# Reading a minibinder's interface, swap by swap

The target is a DUF1844 domain-containing protein from the FCB group.

Target sequence: MPNEEKNTILLTQLVLMFQTAALQHMGKLKNPFTDQIERDLSQAQISIDMLEMLHSKMKGNLSPDEERIYSEVLRDLRLNYVDEATKAPPAPPESAPPGPLVPPGGTESAERK

Starting binder: SEAQKRRRLRIARRIHRRVVAIANKILARTPPGDTERIAAAQNLIRRANINLEALKRFLERNP

Nothing here has been measured: the structures and all effects on binding are computed predictions.

## The first helix

What happens with I11R, on the binder's first helix? The swap is predicted to stabilize the complex greatly, and it is carried forward. Ile11 rests against the target's Asp76, whereas arginine forms a salt bridge with it and also reaches target Leu79. Pairing the acid probably outweighs sitting near the target's positive Arg75.

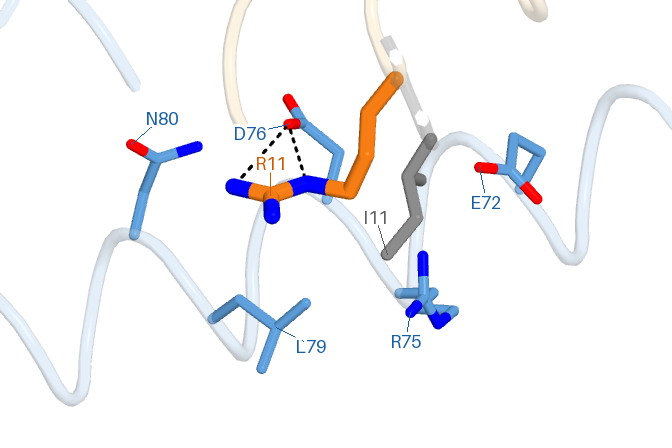
I11R near target Arg75, Asp76 and Leu79, with the old side chain gray, the new one orange and target residues blue. Dashes in these pictures mark polar contacts in a single prediction; a bond that most other predictions lack is treated as absent in the text.

How about V19L, two turns along? Compared with the best design so far, it is predicted to destabilize the complex sharply. Valine touches target Thr12, Leu16 and Ile69, while leucine loses Thr12. The site may suit a shorter branched side chain.

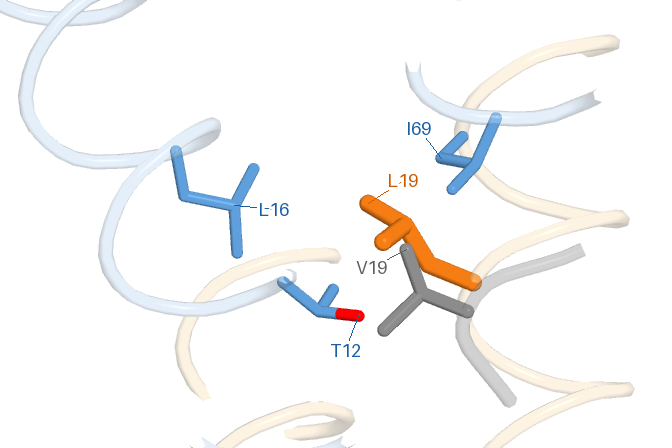
V19L beside target Thr12, Leu16 and Ile69.

## Along the second helix

What does F58P do, near the end of the second helix? Predicted stability is about the same, and Phe58 stays. Proline gives up the ring's contacts with target Lys28 and Leu29, and binder Arg8 loses its hydrogen bond to target Asn80. Binder Leu55 now meets Leu29, which may compensate.

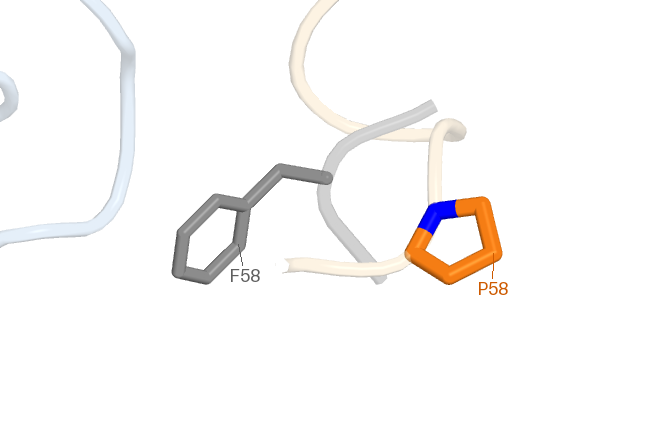
F58P, with the old binder laid onto the new pose and no target residue close enough to draw.

And R37Y, at the other end of that helix? A large destabilization is predicted. Arginine makes a salt bridge with target Glu5 and a hydrogen bond to the backbone of target Pro2. Tyrosine instead lies against the target's Met1 and Lys6, apparently a poor exchange for those polar links.

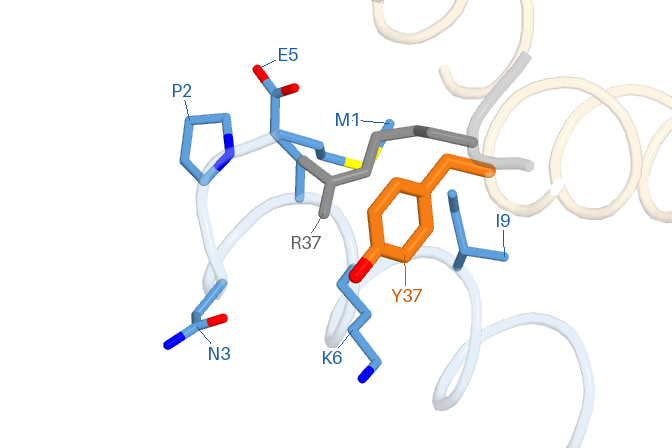
R37Y among target Met1, Pro2, Glu5 and Lys6.

What follows from A40L, one turn further in? It is predicted to stabilize the complex and joins Arg11 in the best design so far. Alanine reaches only target Ile9, while leucine extends to target Lys6, which also gains a salt bridge with binder Glu36. The larger side chain seems to fill spare room.

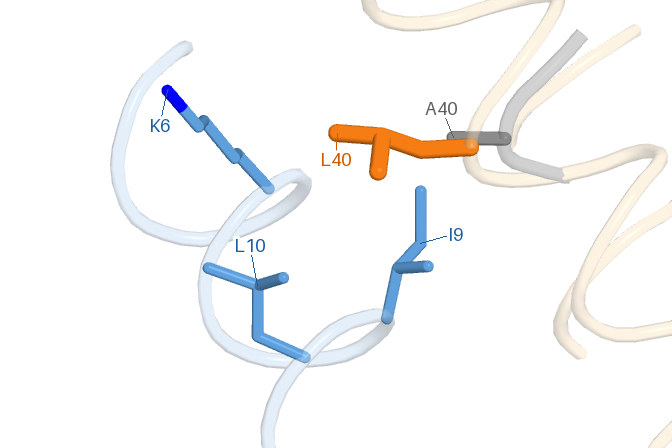
A40L beside target Lys6, Ile9 and Leu10.

How does N51L fare, in the middle of this helix? The prediction is a destabilized complex. Asparagine hydrogen-bonds to target Thr20, something leucine's side chain cannot do, and leucine only grazes the surrounding surface. The lost bond is a plausible cause, though binder Arg8 also lets go of target Asn80.

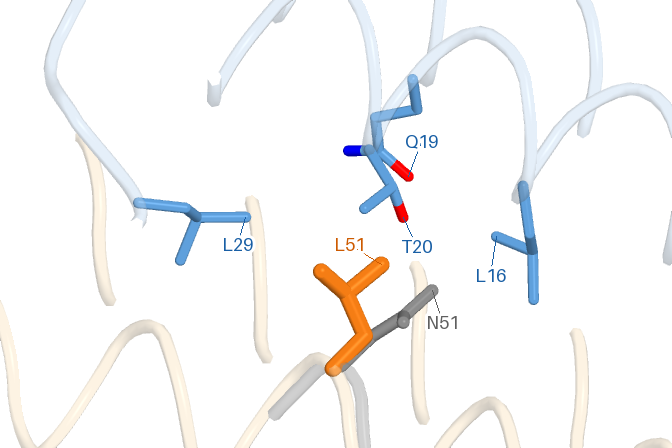
N51L near target Leu16, Gln19, Thr20 and Leu29.

What about L44V, two turns back? This swap is predicted to destabilize the complex strongly. Leucine spans target Ile9, Thr12 and Gln13, but valine keeps only Gln13, suggesting that reach matters here. Across the interface, binder Arg11 loses its salt bridge to target Asp76.

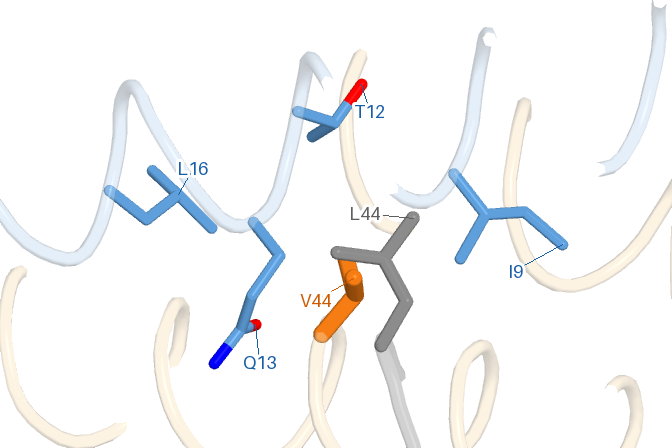
L44V facing target Ile9, Thr12 and Gln13.

## The target's loop and acidic patches

Suppose R8V, R14K and R29G arrive together on the first helix: what then? The combination is predicted to destabilize the complex. Val8 lacks arginine's hydrogen bonds to the target's Lys28 backbone and Asn80, and Gly29 drops a salt bridge with target Glu5. Lys14 keeps its contact with target Glu72 and adds a salt bridge. The losses seem to dominate, but this trial cannot assign them to one swap.

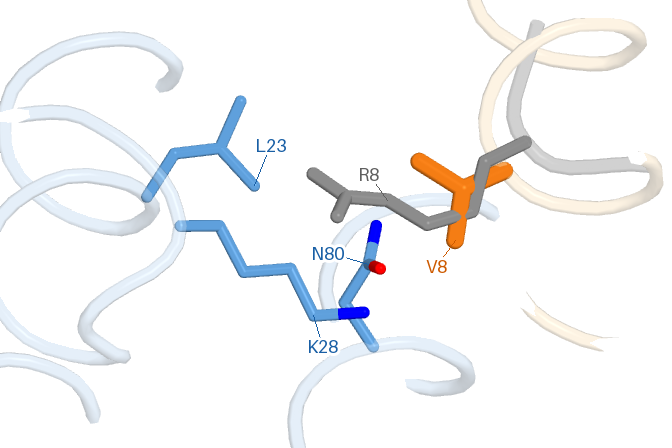
R8V near target Leu23, Lys28 and Asn80.

Does L55F, late in the second helix, change anything? It is predicted to destabilize the complex considerably. Leucine sits against Leu29 in the target's loop, whereas phenylalanine merely brushes that residue and its neighbor Lys28. Perhaps the rigid ring cannot settle in the same space.

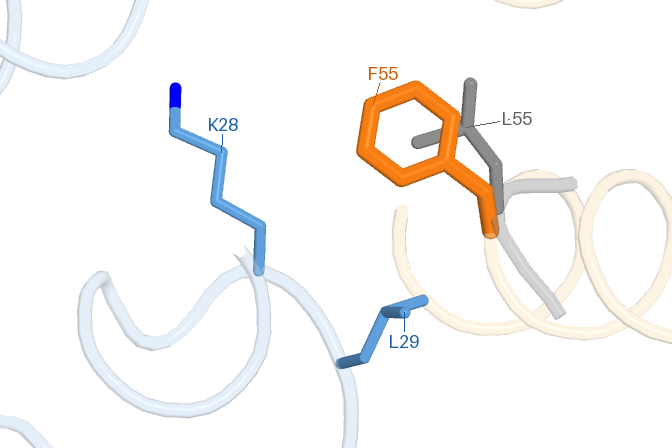
L55F beside target Lys28 and Leu29.

What if I15F on the first helix is combined with A54Y and F58H on the second? Severe destabilization is predicted. Beforehand, Ile15 contacts target Glu72 and Val73, Ala54 skims target Leu29, and Phe58 covers target Gly27, Lys28, Leu29 and Ile37. Afterward, the binder cannot be placed reliably, so there are no new contacts to show which swap is responsible.

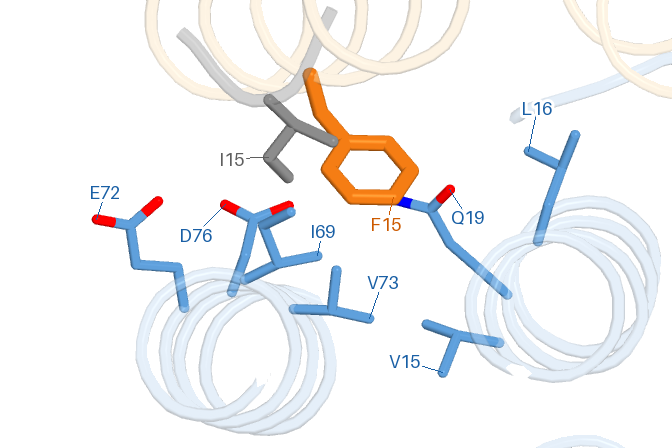
I15F with target residues including Glu72, Val73 and Asp76.

Would L55I, which only moves a branch on this second-helix residue, matter? It is predicted to destabilize the complex greatly. The contact with target Leu29 disappears, and binder Arg8 loses contacts with target Lys28 and Asn80. Taken with the phenylalanine result, this suggests that leucine's shape counts as well as its hydrophobicity.

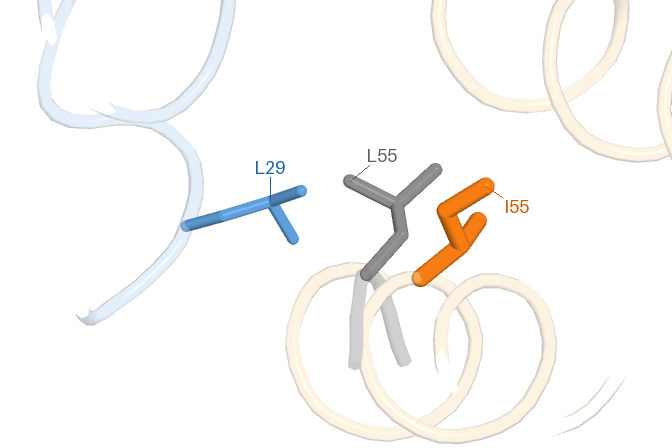
L55I next to target Leu29.

What comes of F58Q, one turn along? The swap is predicted to destabilize the complex. Glutamine replaces the ring's broad contact with the target's loop by a hydrogen bond to the Lys28 backbone there. Lost packing is a tempting explanation, but it is incomplete, since proline lost its contacts in an earlier design at no apparent cost.

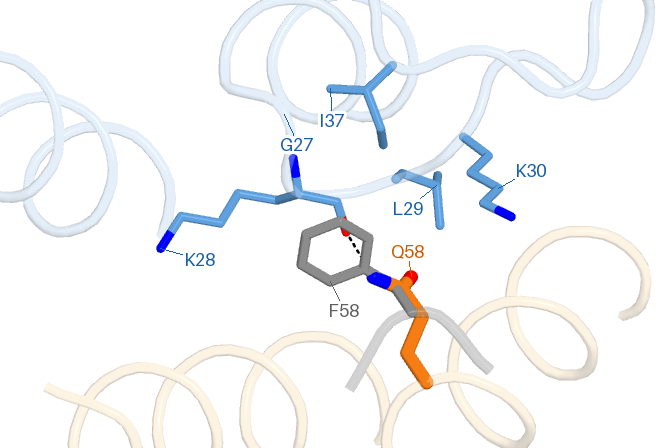
F58Q near target Gly27, Lys28, Leu29 and Ile37.

## The central patch and the target's amino terminus

How does V19M do, midway along the first helix? Strong destabilization of the complex is predicted. Methionine touches target Thr12, Leu16 and Ile69 just as valine does, so the contacts alone do not explain it. Crowding would fit both this trial and the leucine one.

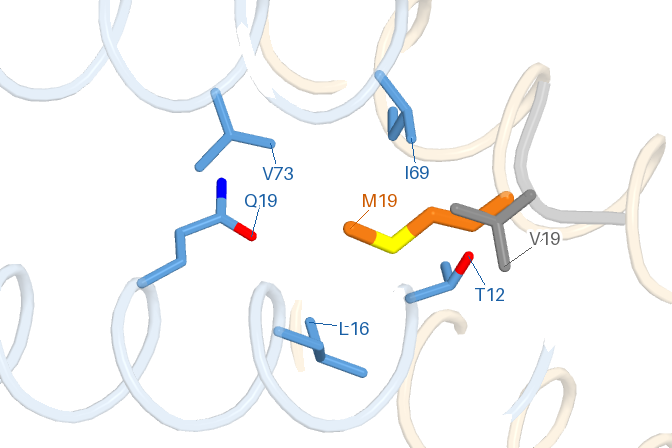
V19M among target Thr12, Leu16 and Ile69.

What if R37E reverses the charge early in the second helix? This is predicted to destabilize the complex markedly. The salt bridge to target Glu5 and the hydrogen bond to target Pro2 both vanish. Glutamate sits close to Glu5, where the two acids probably repel.

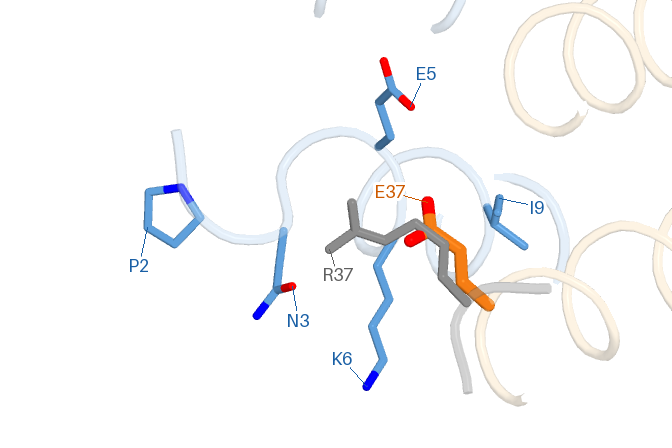
R37E near target Pro2 and Glu5.

And V19N, back on the first helix? The complex is predicted to be heavily destabilized. Valine's fit against target Thr12, Leu16 and Ile69 gives way to an arrangement too uncertain to interpret. A polar amide is presumably ill suited to this largely nonpolar patch.

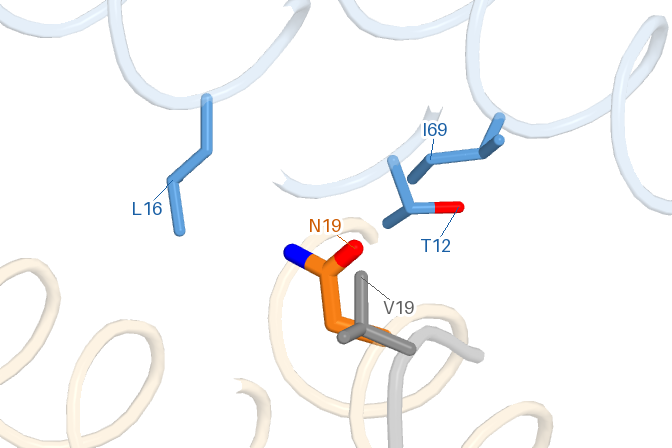
V19N with target Thr12, Leu16 and Ile69.

## The two ends of the interface

What do I22L on the first helix and R37K and I50A on the second do together? They are predicted to stabilize the complex, and all three are kept. Leu22 retains isoleucine's contacts with target Asp65 and Ile69 and adds target Thr8. Lys37 loses target Pro2 but preserves the salt bridge to target Glu5, consistent with charge being the main need there. Position 50 has no lasting target contact before or after. No single swap can take the credit.

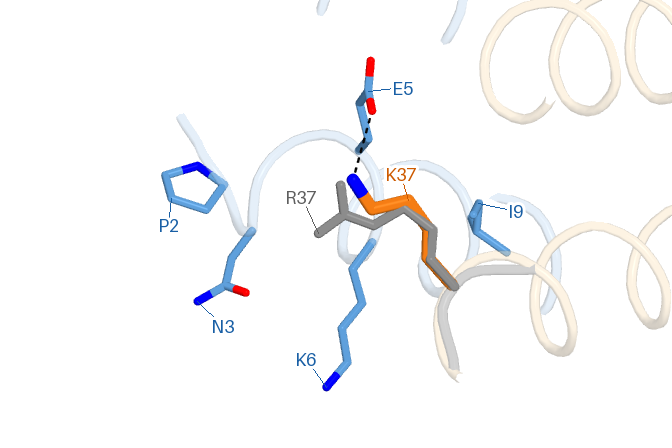
R37K beside target Pro2, Glu5 and Lys6.

Where does F58I, near the second helix's end, leave things? It is predicted to destabilize the complex, so phenylalanine remains. Isoleucine holds target Lys28 and Leu29 but misses target Gly27 and Ile37, and binder Arg8 loses its hydrogen bond to the Lys28 backbone. Given the proline result, reduced coverage can only be part of the explanation.

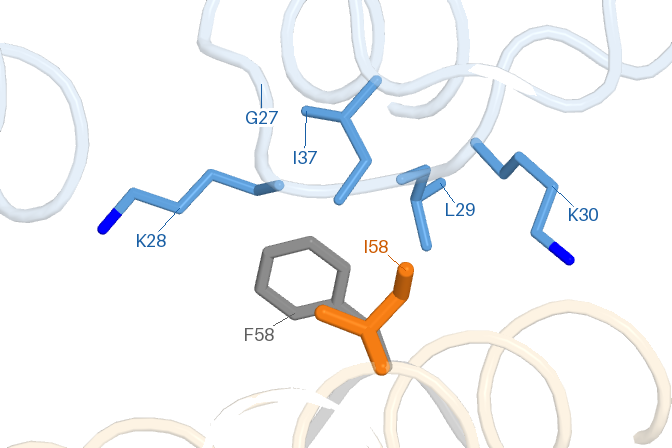
F58I near target Gly27, Lys28, Leu29 and Ile37.

## The whole interface

The best design overall carries I11R, I22L, R37K, A40L and I50A, and is predicted to form a far more stable complex than the starting binder.

Final binder: SEAQKRRRLRRARRIHRRVVALANKILARTPPGDTEKIALAQNLIRRANANLEALKRFLERNP

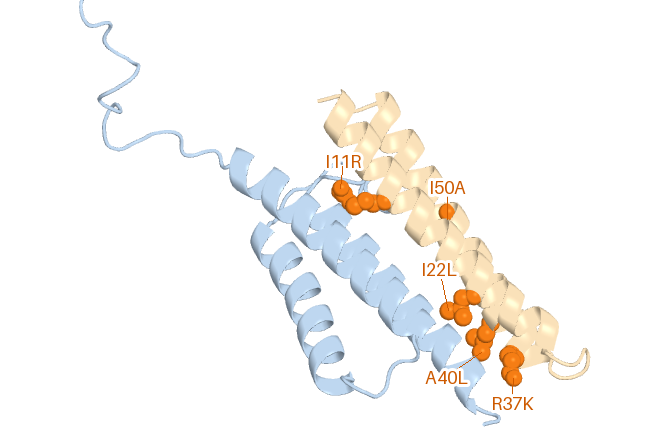
The final complex, with the target pale blue, the binder pale orange and side chains that differ from the start as orange spheres.

So what does this target want? The predictions favor positive side chains facing its acids: arginine at binder position 11 for Asp76, and arginine or lysine at 37 for Glu5. They also favor closely fitted nonpolar residues on the binder, with compact Val19 at the center, Leu40 and Leu44 along the target's first helix, and Leu55 near its loop. Binder Asn51 supplies a hydrogen bond to target Thr20, and no tested replacement beats binder Phe58. Leu22, Lys37 and Ala50 are supported only as a group.

On the binder, the predictions argue against larger or polar residues at 19, losing the positive charge at 37, shortening 44, removing the polar group at 51, reshaping 55, and glutamine or isoleucine at 58.